Q: The target is a nucleotidyltransferase family protein from Eubacteriales: MSEEMKELYRQIAKIGRQYGAAKVVLYGSRARGDNRQRSDIDLAIYGIDDRGRQAQLAQAIEDLPTLLDFDLVFVRADTDPKLLQNIEKDGVSLMSKYEEKRDK

The starting antibody Fv, numbered sequentially along each chain, is: VH: QVQLQQSGAELVKPGASVKLSCKASGYFLSDNRTQWVKQRPGQGLEWIGEISDSKGRINYNQKFKGKATLTVDTSSSTAYMQLSSLTSEDSAVYYCANVDFYDLYWGQGTTLTVSS VL: DVVMTQTPLSLPVSLGDQASISCRSSQSLLTPNTKAKLHWYLQKPGQSPKLLIYKAFYRTSGVPDRFSGSGSGTDFTLKISRVEAEDLGVYFCSQSTRDDYTFGGGTKLEIK

Predicted structure:
Amino acid sequence: MSEEMKELYRQIAKIGRQYGAAKVVLYGSRARGDNRQRSDIDLAIYGIDDRGRQAQLAQAIEDLPTLLDFDLVFVRADTDPKLLQNIEKDGVSLMSKYEEKRDK
Amino acid sequence: QVQLQQSGAELVKPGASVKLSCKASGYFLSDNRTQWVKQRPGQGLEWIGEISDSKGRINYNQKFKGKATLTVDTSSSTAYMQLSSLTSEDSAVYYCANVDFYDLYWGQGTTLTVSS
Amino acid sequence: DVVMTQTPLSLPVSLGDQASISCRSSQSLLTPNTKAKLHWYLQKPGQSPKLLIYKAFYRTSGVPDRFSGSGSGTDFTLKISRVEAEDLGVYFCSQSTRDDYTFGGGTKLEIK
């Protein structure tokens, strides 16, 4: 994983914390490690139900300095069960309020 | 470092079809987006469409629906655009482009001439 | 459909001048509702276009800092602080979403 991607994931985690997400999960090919350099960045965001805050978080992500596309899902009780299964199987947490720090 | 190599110039008759290619080197096209753009002489740029092979997503400019068909062969890292029912209005330089983290890479262009 | 209008159509300059190119969209860009992005390209004679500025503000690799983008809403500007010979050509703006791309008509930057 490139240094640009590592910094990007760090910025995504920071944005998740700033907007009060419970968890931000990378999933799809990038989480599995079978992606190409130009693959989309698939993110599942937990714990934000307010539409306004969802829009603000999405805007902050879309403003990040990359041409790669983001696919954001704000997880709800009625989120597609197949998608939830894939996230649970392959997902990599970028931030979680229940794991306060990654730096050890 | 991505390079896009487009197929050579084509001279075709009205009513025919042509298939233009765009081969990426250095990467596979899986989960990539390939865009196609038309430029007639002395004119601006027209977006034709985009193909992303991650979920088979294809988006066309309404103007080019029925005219252009976009496909990808991931085993050869090659995107294709077929243009059908050619007329003189289809004579143009056609570009492919592919996205990277910080940049958009363009092919060298393919000149299509539809002779009357 | 989003219409992108560039002004001027032709911009004659002397080397070393500051140049400013305007792009106006028929709909507001860079908002959460539209998610539309604004880009700037240069096409030199006989060459394919090259992306210079993406998301209105960010320079791509190798683009010198004399190029800057600004703007919001419907009005966007590309500035070149000191024009060099390598900067001559036709500049295009575009808006893009996942489903739609629209280009401006172009601005030719040329020597007086």

A: Every structure and effect here comes from computed predictions, not measurements.

Q: True or false: serine in place of heavy Asp100, tyrosine in place of heavy Phe101 and leucine in place of light Thr31 weaken predicted binding.

A: True, greatly. Asp100 forms a salt bridge with target Arg38, Phe101 nestles against target Met5, Leu8 and Leu68, and Thr31 only grazes the target. Losing the charge or burying a hydroxyl could hurt, but the variant has no reliable pose to check.

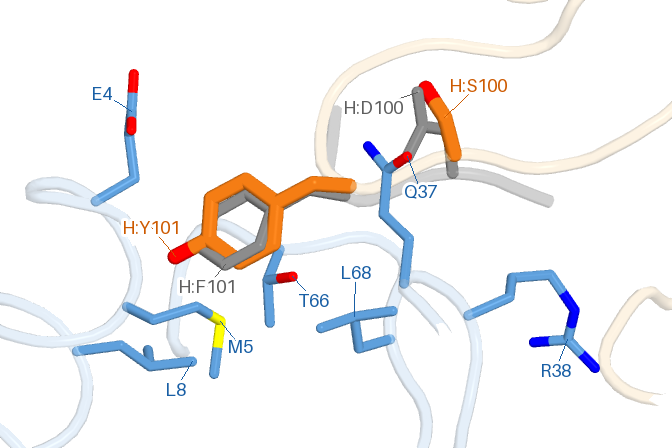
Heavy Tyr101 and Ser100 near target Met5, Leu8 and Arg38, with old side chains gray, new ones orange and the target blue. The close-ups each come from a single predicted structure, whose polar contacts are dashed; the description keeps to bonds found in a majority of the models.

Q: Do proline in place of heavy Asp100, threonine in place of heavy Tyr102 and arginine in place of light Lys55 loosen the predicted hold?

A: Yes, severely, leaving the pose uncertain. The replacements remove that salt bridge, the ring resting on target Glu4, and a lysine that hydrogen-bonds to the target backbone at Glu62, Leu64 and Thr66. Any could matter.

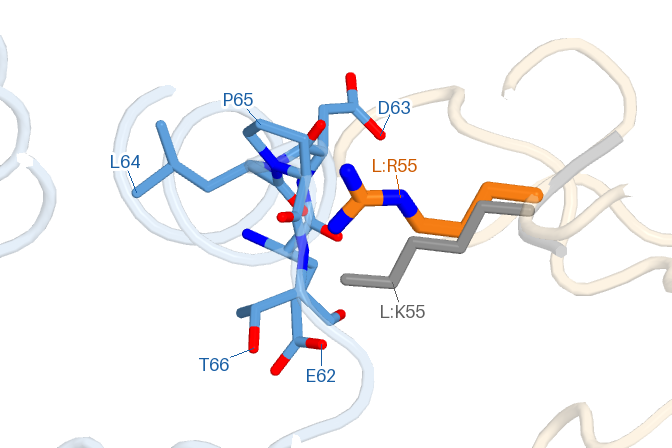
Light Arg55, overlaid on the earlier pose, near target Glu62, Leu64 and Thr66.

Q: Say the heavy chain takes glutamine in place of Val99, glutamate in place of Asp100 and valine in place of Asp103. Gain, loss or no real change?

A: A large predicted loss, with no dependable pose. Val99 lies against target Leu67, which Asp103 only brushes. Glutamate keeps the charge at 100, so fit may be the problem.

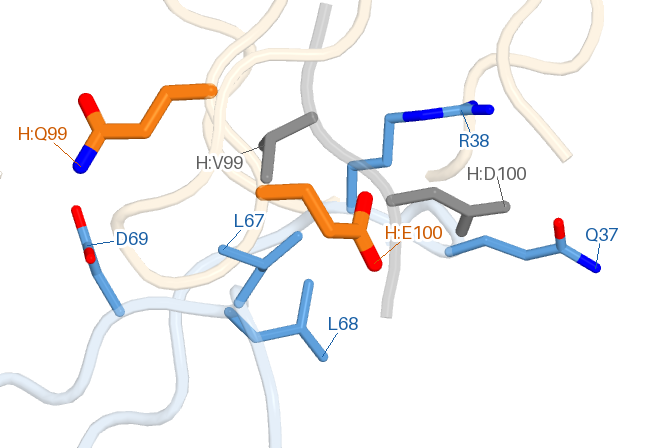
Heavy Gln99 and Glu100, overlaid on the earlier pose, near target Arg38 and Leu67.

Q: Does tyrosine in place of heavy Arg57 make a weaker binder?

A: Yes, weaker in the prediction. Arg57 hardly reaches target Asp40, and the variant cannot be placed reliably, so the contacts offer no explanation.

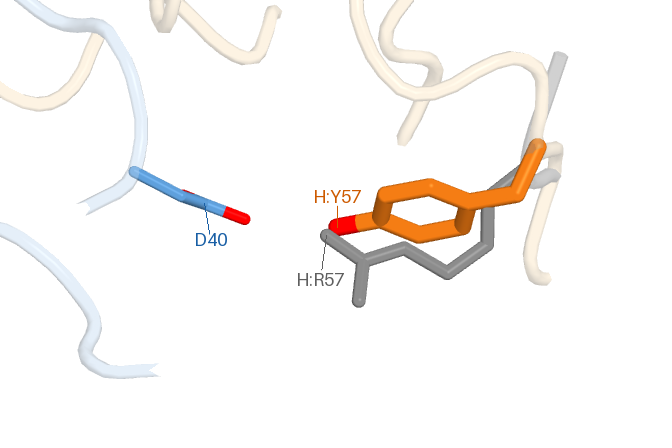
Heavy Tyr57, overlaid on the earlier pose, near target Asp40.

Q: What would you anticipate from threonine in place of heavy Asn32, asparagine in place of heavy Arg57 and methionine in place of light Tyr58?

A: A predicted decline, with an uncertain pose. Asn32 touches target Arg38, while Tyr58 rests on target Pro65 and hydrogen-bonds to the backbone of Asp63. Methionine lacks both ring and hydroxyl, which may contribute.

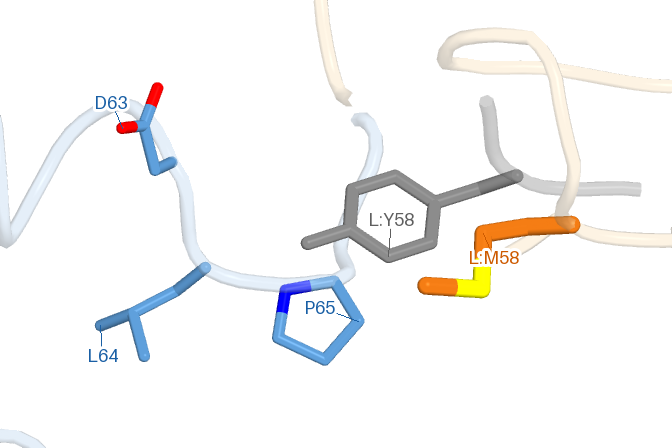
Light Met58 near target Asp63 and Pro65.

Q: True or false: with glutamine in place of light Thr31, predicted binding falls below the running best.

A: True. Threonine only skims target Gln59 and the variant has no trustworthy pose, so the cause is unclear.

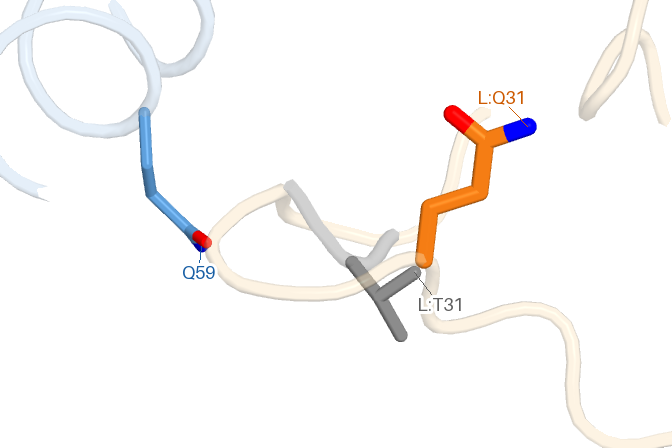
Light Gln31 near target Gln59.

Q: In the heavy chain, do tyrosine in place of Asp31, arginine in place of Asp100 and glutamate in place of Tyr102 reduce the hold?

A: Yes, the predicted hold drops sharply. Asp31 hydrogen-bonds to target Ser39. The other replacements would put like charges beside target Arg38 and Glu4, though repulsion is only an inference without a settled pose.

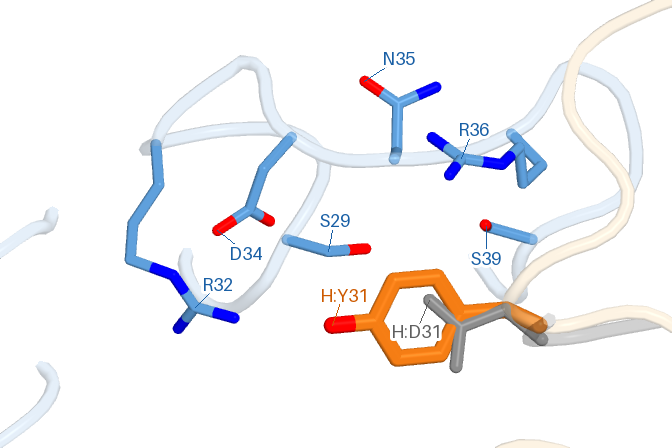
Heavy Tyr31, overlaid on the earlier pose, near target Arg36 and Ser39.

Q: Say we put aspartate in place of heavy Asn32. Gain, loss or neither?

A: No real predicted change. Aspartate keeps the contact with target Arg38 and adds a salt bridge, whose benefit may be offset by shedding water. The starting design remains the running best.

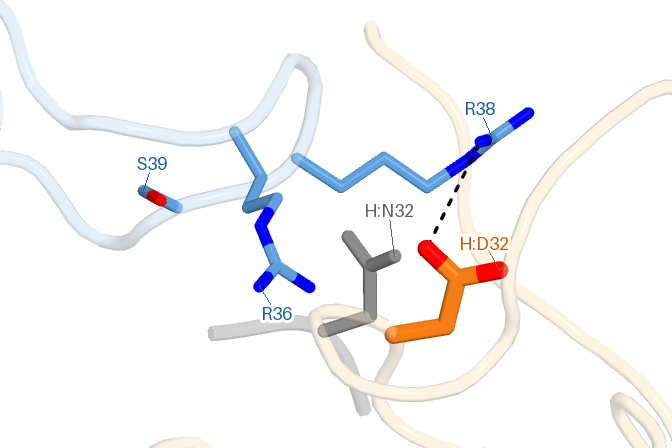
Heavy Asp32 near target Arg38.

Q: Do tyrosine in place of heavy Phe101, isoleucine in place of light Lys55 and lysine in place of light Arg98 make a weaker binder?

A: Yes, far weaker as modelled, with no clear pose. Isoleucine cannot supply Lys55's side-chain hydrogen bonds, and lysine may not span target Asp40, Asp69 and Asp71 as Arg98 does. The individual effects are unresolved.

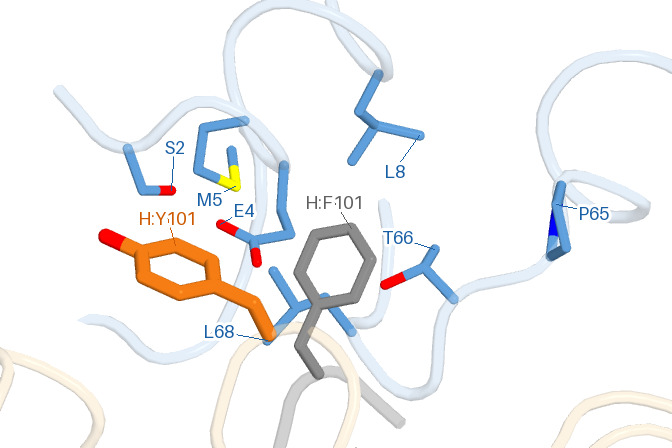
Heavy Tyr101 near target Met5, Leu8 and Leu68.

Q: What would you expect in the light chain from valine in place of Tyr54, tyrosine in place of Lys55 and arginine in place of Tyr58?

A: A decline in predicted binding, and an unsettled pose. All three original residues hydrogen-bond to the target backbone between Glu62 and Thr66, and both rings lie against Pro65. Replacing them together probably disrupts that network.

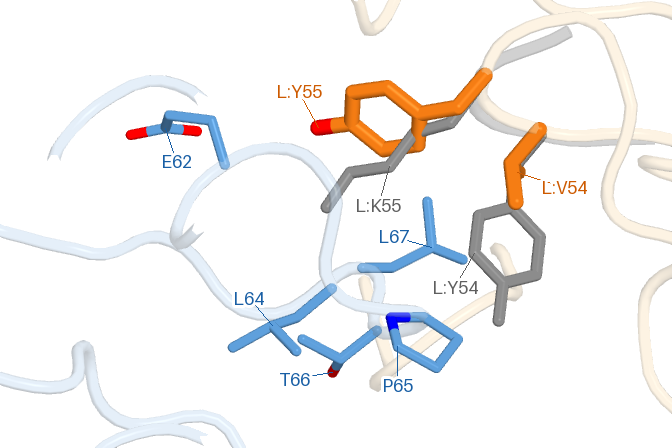
Light Tyr55 and Val54, overlaid on the earlier pose, near target Glu62, Pro65 and Leu67.

Q: True or false: leucine in place of heavy Val99 lowers predicted binding.

A: True, drastically. Valine touches target Leu67 while its backbone hydrogen-bonds to target Arg38. No reliable pose emerges, but leucine, like the earlier glutamine, may be too long here.

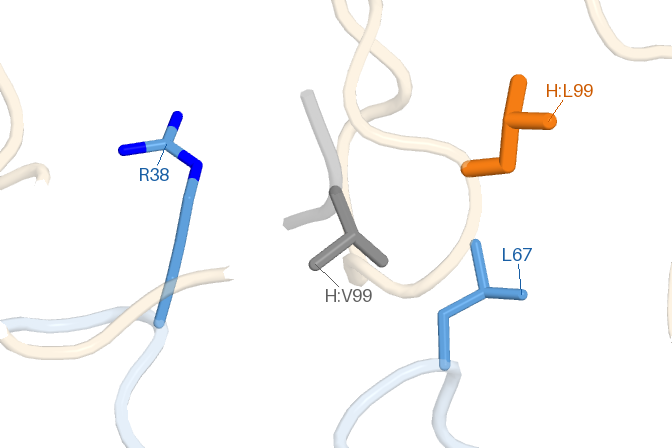
Heavy Leu99, overlaid on the earlier pose, near target Arg38 and Leu67.

Q: Do methionine in place of heavy Asn32, tryptophan in place of heavy Phe101 and arginine in place of light Lys55 loosen the hold?

A: Yes, the predicted hold is much weaker and the pose doubtful. Each replacement enlarges a residue already touching the target, so crowding is plausible.

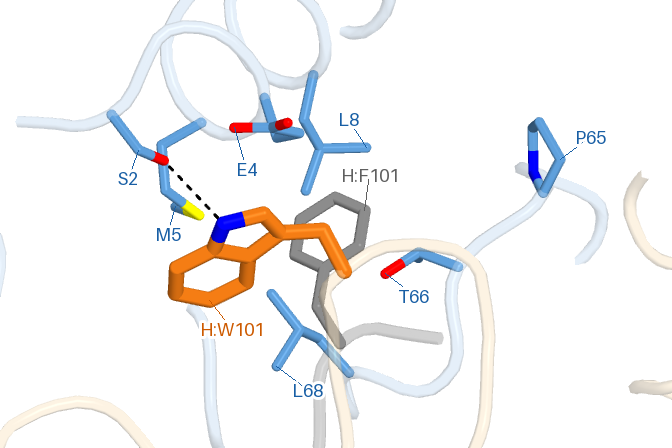
Heavy Trp101 near target Met5, Leu8 and Leu68.

Q: Say we introduce tyrosine in place of heavy Arg57, valine in place of heavy Phe101 and phenylalanine in place of light Lys37. Gain, loss or neither?

A: A predicted gain, and all three enter the running best. The pose shifts, and Tyr57 now lies against target Gln37 and Arg38. Val101 keeps most of phenylalanine's contacts, including backbone hydrogen bonds to target Thr66 and Leu67. Light position 37 goes from brushing target Glu62 to brushing Asp69.

Heavy Arg33 and heavy Lys55 gain bonds to target Asp40, while heavy Val99 and Asp100 lose theirs to Arg38. Since Tyr57 alone fares worse, any benefit from it seems to depend on the accompanying replacements.

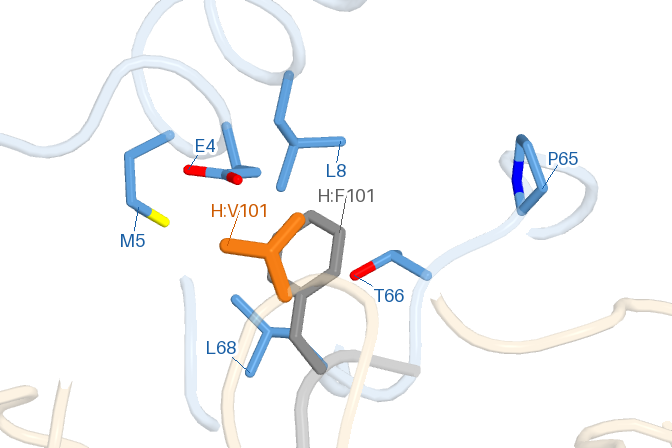
Heavy Val101 near target Glu4, Met5, Leu8 and Leu68.

Q: Does isoleucine in place of light Thr97 make a weaker binder?

A: No, about equivalent in the prediction. Neither residue makes lasting contact with the target, and threonine stays.

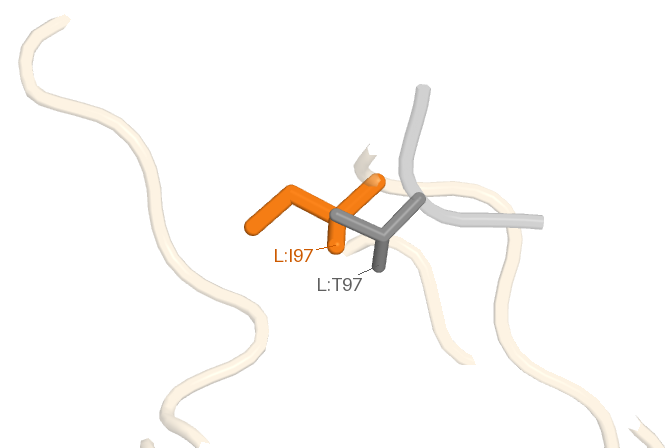
Light Ile97, with no target residue close enough to draw.

Q: What would you anticipate from arginine in place of heavy Lys55?

A: A predicted improvement, which joins the running best. Both residues form a salt bridge with target Asp42 and hydrogen-bond to the backbone of Asp40. Arginine gives up contact with target Ser29 but adds a hydrogen bond to the Ser39 backbone, probably because its broad tip can reach several acceptors.

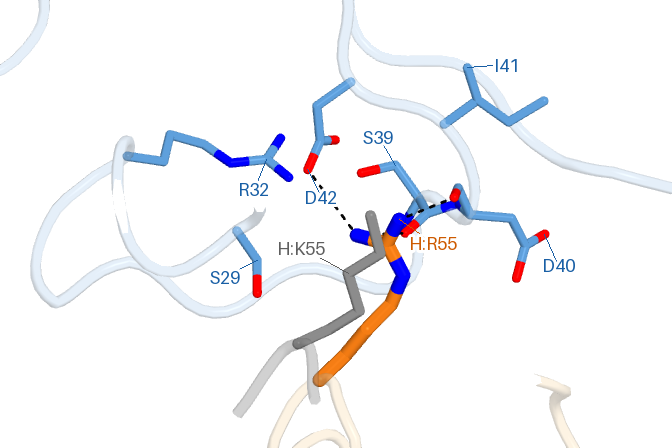
Heavy Arg55 near target Ser39, Asp40 and Asp42.

Q: True or false: alanine in place of heavy Asp100, glycine in place of light Asn33 and alanine in place of light Lys35 weaken predicted binding.

A: False; it improves, and the running best takes all three. Asp100 has already lost its salt bridge and, like alanine, only skims target Leu67 and Leu68. Gly33 edges into faint contact, while position 35 trades touching target Glu62 for a backbone hydrogen bond to Asp63. Light Thr34 also gains hydrogen bonds to Asp63. Smaller residues may let this loop settle closer, though no single replacement can be credited.

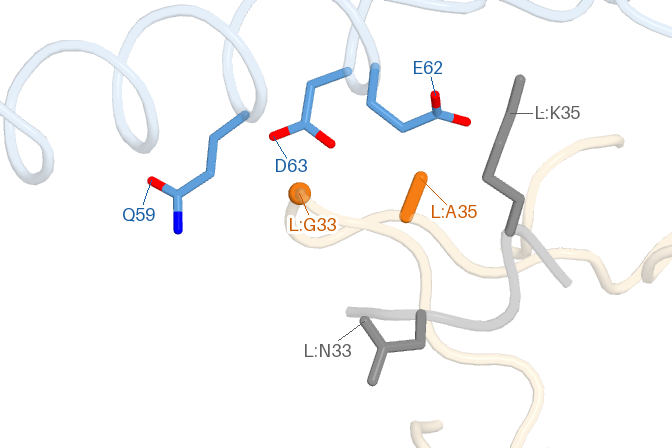
Light Ala35 and Gly33 near target Glu62 and Asp63, with the earlier binder overlaid.

Q: Does lysine in place of light Thr31 reduce the hold?

A: Yes, the predicted hold weakens. Threonine now rests against target Glu62, whereas lysine finds no stable contact despite its complementary charge. Light Thr34 loses its bonds to Asp63 and touches Glu62 instead. As with glutamine, a longer side chain may unsettle the loop.

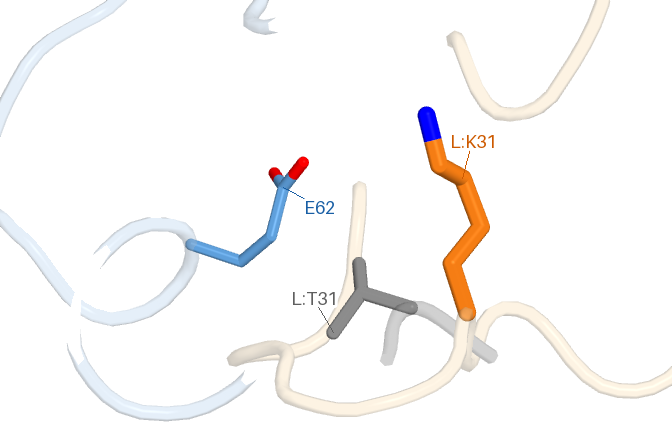
Light Lys31 near target Glu62.

Q: Say we use arginine in place of heavy Tyr57, glycine in place of heavy Ala100 and glutamate in place of light Pro32. Gain, loss or neither?

A: No real predicted change, so none is kept. Arg57 exchanges contact with target Gln37 and Arg38 for salt bridges to Asp40 and Asp69, perhaps an even trade. The other two positions keep their contacts, and heavy Leu104 comes to touch target Leu67.

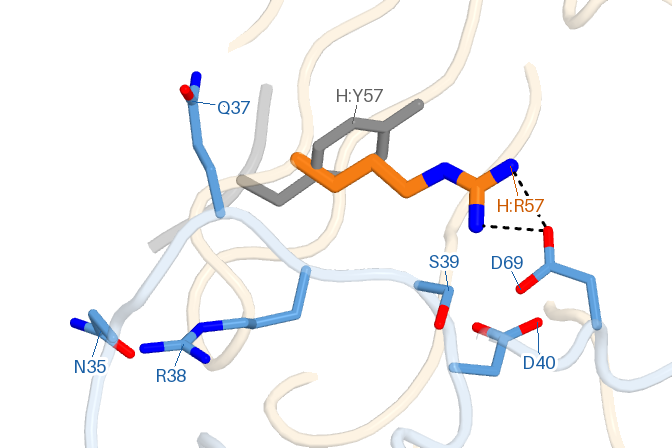
Heavy Arg57 near target Arg38, Asp40 and Asp69.

Q: Which design is best overall?

A: The one carrying heavy Arg55, Tyr57, Ala100 and Val101 with light Gly33, Ala35 and Phe37. It is predicted to bind far better than the start, with moderate confidence in its interface: VH: QVQLQQSGAELVKPGASVKLSCKASGYFLSDNRTQWVKQRPGQGLEWIGEISDSRGYINYNQKFKGKATLTVDTSSSTAYMQLSSLTSEDSAVYYCANVAVYDLYWGQGTTLTVSS VL: DVVMTQTPLSLPVSLGDQASISCRSSQSLLTPGTAAFLHWYLQKPGQSPKLLIYKAFYRTSGVPDRFSGSGSGTDFTLKISRVEAEDLGVYFCSQSTRDDYTFGGGTKLEIK

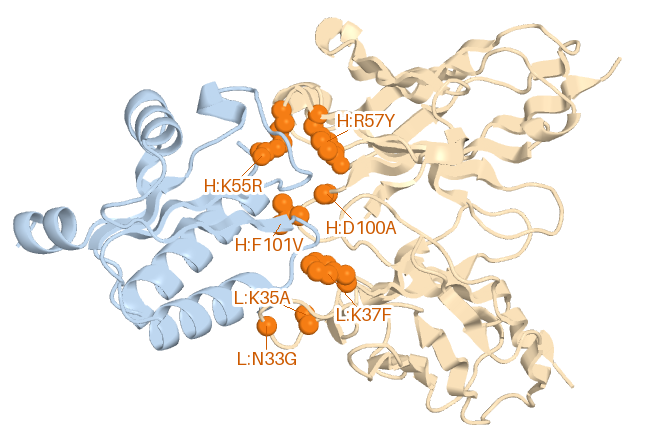
The whole final complex, target pale blue and binder pale orange, with side chains that differ from the start as orange spheres.

Q: What does this target want from a binder?

A: The predictions favor arginines at heavy 33 and 55 facing target Asp40, Asp42 and Asp69. Heavy 101 suits a nonpolar residue, as small as valine, against target Met5 and Leu8, with its backbone bonded to Thr66 and Leu67. Heavy Tyr102 rests alongside on target Glu4, and heavy Tyr57 and light Tyr101 contact target Arg38.

They also favor keeping light Tyr54, Lys55 and Tyr58 as hydrogen-bond donors to the target backbone from Glu62 to Thr66, with small residues at light 33 to 35 beside target Asp63.

They disfavor longer side chains at light 31 and, in the starting pose, heavy 99. Larger rings at heavy 101 and replacements of light Lys55 look risky too, though they appear only in combinations. An added salt bridge does not by itself promise better predicted binding.